An arginine sits on a loop of the target, offering a binder both a positive charge and a long stalk to lean against. Elsewhere in the site lie several leucines and a glutamate. The target is a periplasmic binding protein/LacI sugar binding domain-containing protein, possibly just one domain of it, and the design is a 72-residue minibinder that meets it with two helices.

Target sequence: MAELGYVYNRHAANMRRSESMTLGLIVTDIRNPYFAGLTMTIEEAVHEAGYTLFVGYSRDDVERQALQLETMVQQQVDGIFLLPAEGTELTPVCQIIDRSSVPVLQLARYFSEEMDYVGPDNIAAGQQLARHVSSLGASSAVLIGGPEHSSARTERIKGLETGFAGSGVAFDPSLSAPTTNNASGGSEGVSRVLDQGIWPDCIIAYSDAVALGIYAELRRRNLEPGRDVSVASFDDITMAELLLPPLTSVSTYPDLIGRKAANMLLHRIRDSSLEPQRSLVEPALKVRASTAQWRPRT

Starting binder sequence: GLGMTPEEQIREFKRILRGGFYTQVDLVDMINAAIDEGDKESAEDLSNALFAVYQAMVHIHRLLKRAEREAA

All structures and binding outcomes here are computational estimates, and none has been measured.

In the starting model, the binder's first helix lies along target L212, A216 and the loop stretch from L242 to L244. Its second helix runs from that arginine, target R31, to the glutamate, target E241. Each trial makes one substitution in the current lead, the best design so far.

What happens with K65R, near the end of the binder's second helix? Predicted binding is stronger, and this variant becomes the current lead. The lysine forms a salt bridge with target E241, and so does the arginine. Arginine's broad charged group may meet the carboxylate with better geometry, though the shared contact alone does not explain the gain.

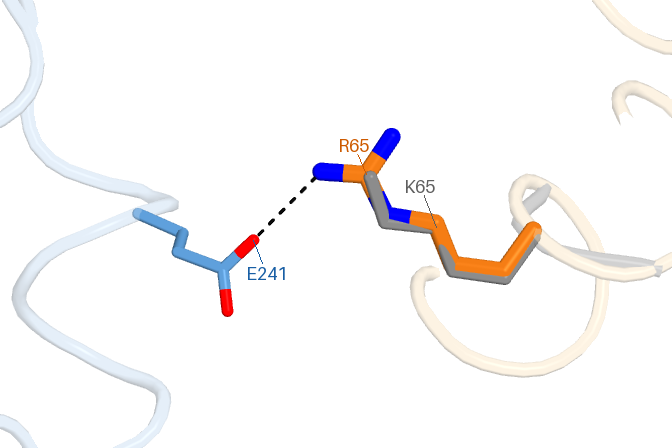
K65R beside target E241, with the old side chain in gray, the new one in orange and the target in blue. Each close-up shows one of several predicted models, with close polar atoms joined by dashes; the text counts only contacts that most of the models share.

With R65 carried forward, how does H61F fare, one helical turn earlier? The predicted effect is strongly negative, so the histidine stays. Binder H61 rests against target T238 and L242, whereas the phenylalanine variant cannot be placed reliably on the target. Phenylalanine keeps an aromatic ring but is larger and lacks the polar nitrogens, which may suit it poorly to a spot near a threonine and a glutamate.

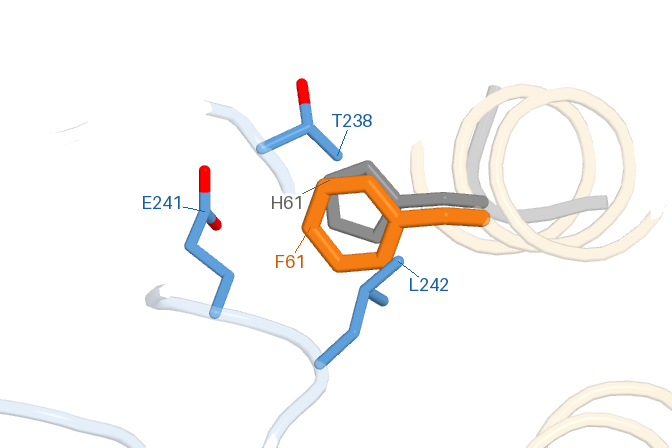
H61F laid onto the earlier design's pose, with target T238, E241 and L242.

What does E44D do, toward the other end of that helix? The variant is expected to be a far weaker binder and is set aside. Binder E44 makes a salt bridge with target R31; with aspartate, no dependable arrangement of the complex emerges. The charge is the same but the side chain is one carbon shorter, suggesting that reach matters as well as charge.

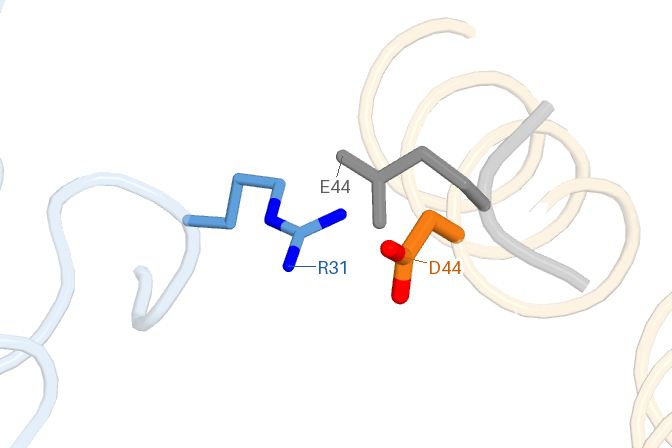
E44D and target R31, shown in the earlier design's pose.

On the first helix, what comes of R18K? It is predicted to be highly damaging, and the current lead stands. Binder R18 lies against target L244, a reminder that a charged residue can also supply packing surface. The lysine variant has no clear docking position. Lysine preserves the charge, so the missing feature may be arginine's length or its flat end group.

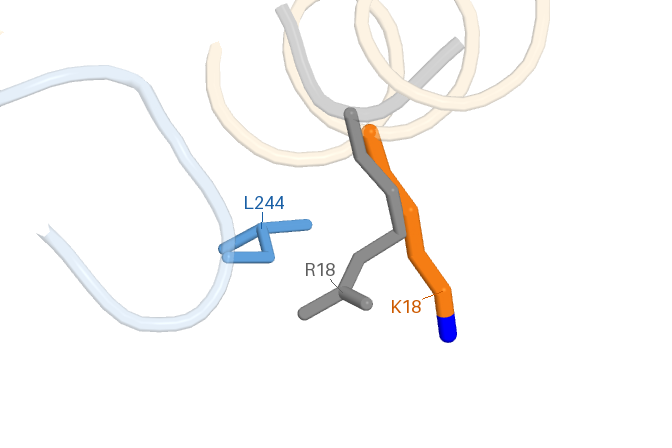
R18K next to target L244.

Further along the same helix, how does I31L turn out? Predicted binding is much weaker, so isoleucine is retained. Binder I31 only grazes target S184, yet with leucine the placement of the whole binder becomes uncertain. So slight a contact does not explain the result. Moving the side chain's branch point might disturb packing within the binder itself.

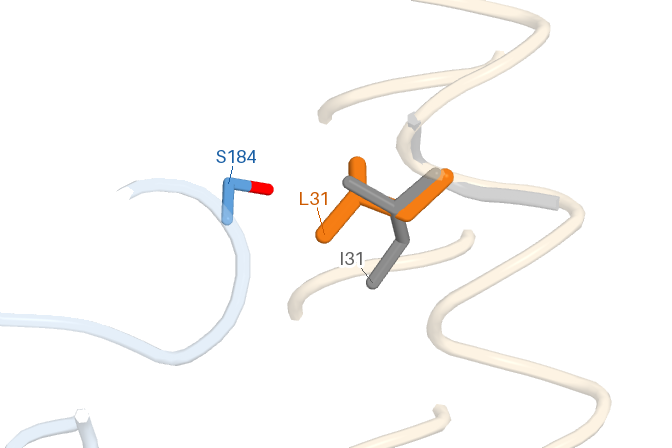
I31L overlaid on the earlier design's pose, near target S184.

Back on the second helix, what is the effect of N48D? It is computed to be very unfavorable and is dropped. In the current lead, N48 hydrogen-bonds to target R31, while the variant gives no trustworthy model of the complex. An acid beside an arginine looks attractive, but binder E44 already pairs with that arginine from one turn away. A second negative charge may repel the first, or cost more to remove from water.

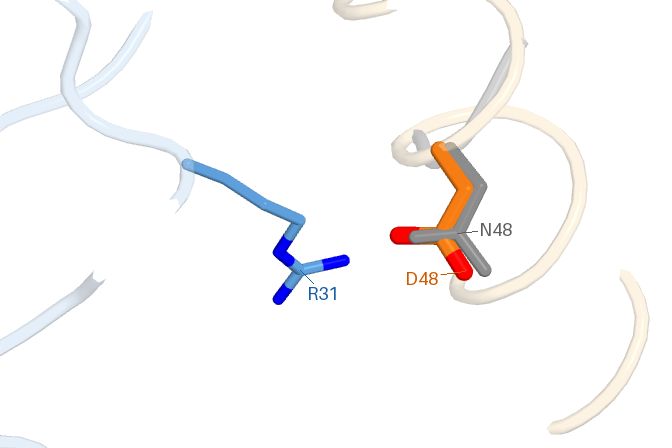
N48D with target R31, placed on the earlier design's pose.

One turn further on, where does F51M leave the design? It is expected to be a much weaker binder, and phenylalanine remains. Binder F51 presses against target R31, but the methionine variant's contacts cannot be assigned with confidence. An aromatic face can lie along an arginine and attract its positive charge, a role that flexible methionine probably fills less well.

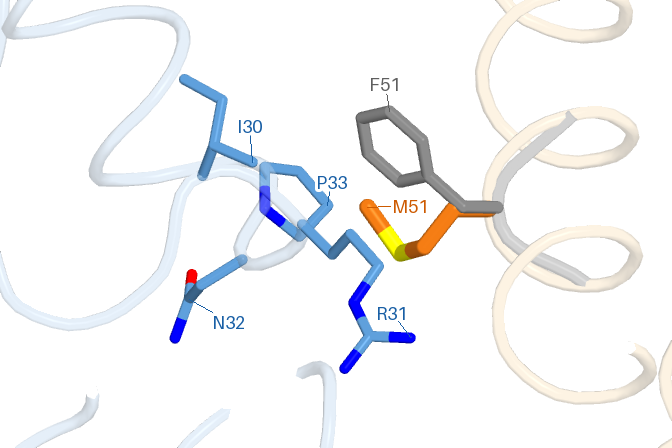
F51M superimposed on the earlier design's pose, with target I30, R31, N32 and P33.

What if the substitution at binder position 44 is E44W? The predicted effect is sharply negative, and glutamate again stays. Tryptophan cannot form the salt bridge to target R31, and no convincing bound arrangement appears. Since both a shorter acid and a large aromatic fare poorly, the position seems to call for negative charge at the right distance.

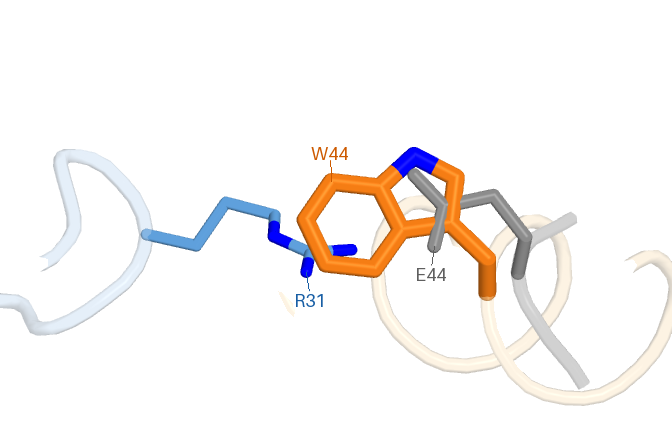
E44W facing target R31 in the earlier design's pose.

And what does binder position 61 make of H61N? Predicted binding is far weaker, leaving the current lead unchanged. Histidine's contacts with target T238 and L242 give way to a complex too uncertain to interpret. Asparagine offers polarity without a ring, and phenylalanine a ring without polarity. A reasonable inference is that histidine suits this spot by combining the two.

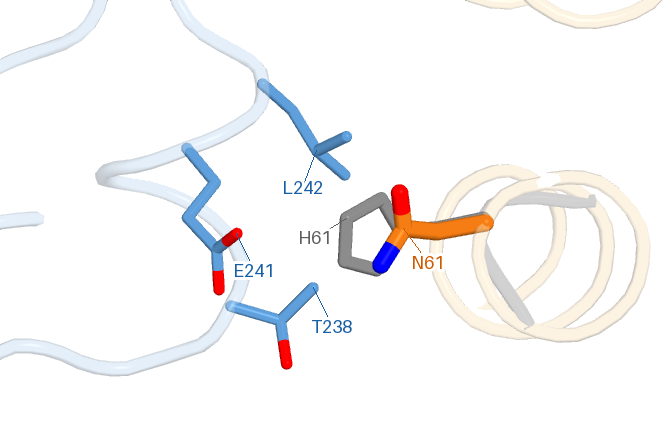
H61N set on the earlier design's pose, among target T238, E241 and L242.

Near the binder's C-terminus, what follows from E70R? This substitution is predicted to be severely damaging and is not kept. Binder E70 has no consistent contact with the target, yet the variant lacks a reliable binding position. The contacts offer no explanation. Reversing the charge could upset interactions along the binder's own helix, which has several basic residues nearby.

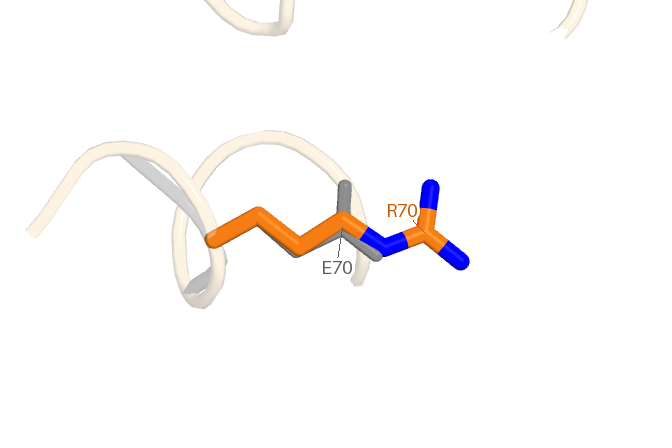
E70R on the earlier design's pose, with no target residue close enough to be drawn.

How does the design respond to M57W, in the middle of the second helix? The change is computed to be highly unfavorable, so methionine is kept. Binder M57 sits against target L242, whereas the tryptophan finds no steady partner and the binder shifts. Binder Q24 and L50 both lose contact with target L212, and binder Y54 loses target T238. The rigid double ring is probably too bulky for the space that methionine occupies.

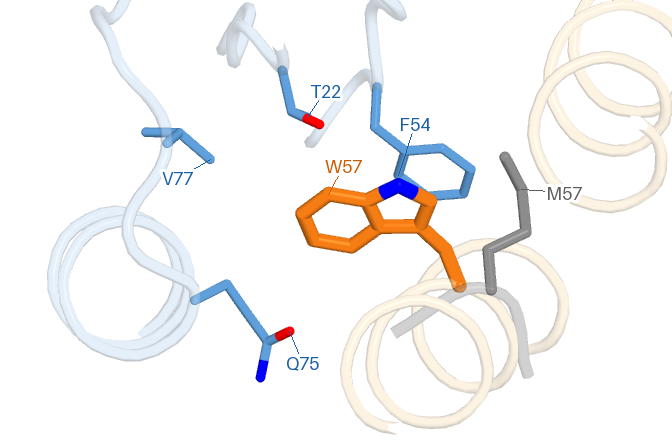
M57W with the old binder laid onto the new pose, showing target T22, F54, Q75 and V77.

Returning to the first helix, what does R18G bring? Predicted binding is much weaker, and arginine holds its place. Glycine removes the side chain that meets target L244, and the variant's position on the target is unresolved. Glycine can also loosen a helix, but lysine fares poorly here too, which points to something particular about arginine's shape.

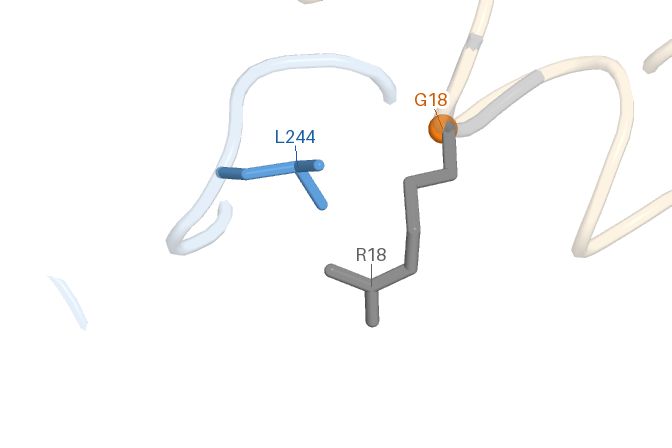
R18G and target L244, viewed in the earlier design's pose.

What about S47A, on the second helix? The variant is expected to be a far weaker binder, so serine stays. Binder S47 makes only glancing contact with target R31, and with alanine no well-defined complex is predicted. Alanine usually suits a helix, so the lost hydroxyl may matter, but the contacts do not account for so large an effect.

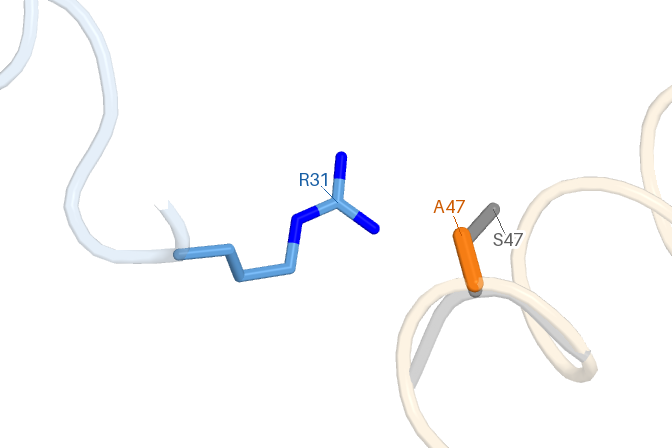
S47A near target R31, overlaid on the earlier design's pose.

How does Q24M play out on the first helix? It is predicted to be advantageous, and the variant becomes the current lead. Glutamine and methionine both lie against target L212, but methionine presents a nonpolar side chain of similar length, plausibly a better match for leucine. Elsewhere, binder Y54 gains a contact with target L242, which may also contribute.

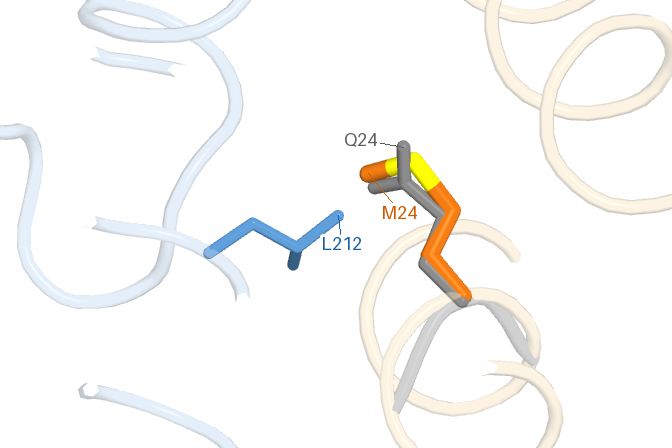
Q24M alongside target L212.

The best design overall therefore carries K65R and Q24M. Its predicted binding is far stronger than that of the start, and its interface is modelled with confidence.

Final binder sequence: GLGMTPEEQIREFKRILRGGFYTMVDLVDMINAAIDEGDKESAEDLSNALFAVYQAMVHIHRLLRRAEREAA

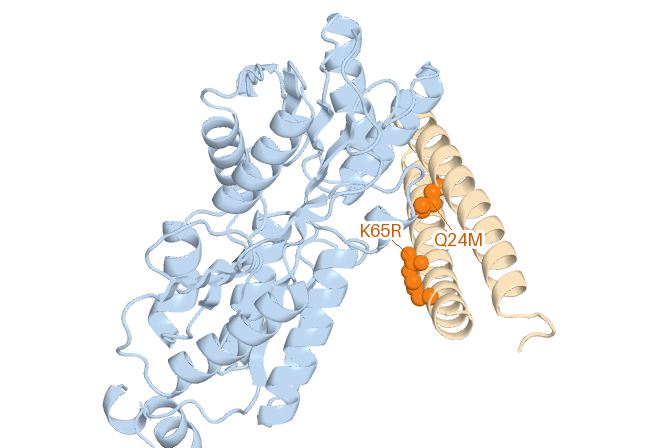
The whole final complex, with the target in pale blue, the binder in pale orange and the Q24M and K65R side chains as orange spheres.

What, then, does this target want from a binder? The predictions favor a largely nonpolar center, with binder M24, V28 and L50 on target L212, and binder L17, F21 and M57 along the leucines from target L242 to L244. Binder Y54 touches target P33, T238, M239 and L242 and hydrogen-bonds to the M239 backbone. Of these binder positions only 24 and 57 are varied, and methionine is preferred at both.

Around that center, the predictions favor meeting target R31 with a glutamate at binder position 44, a neutral amide at 48 and an aromatic ring at 51. They also favor arginine at 18 against target L244, histidine at 61 against target T238 and L242, and arginine at 65 paired with target E241. They argue against tryptophan's bulk at 57, a shorter acid at 44 and an added acid at 48. They also warn against treating binder I31, S47 and E70 as free to change merely because they make little or no contact with the target.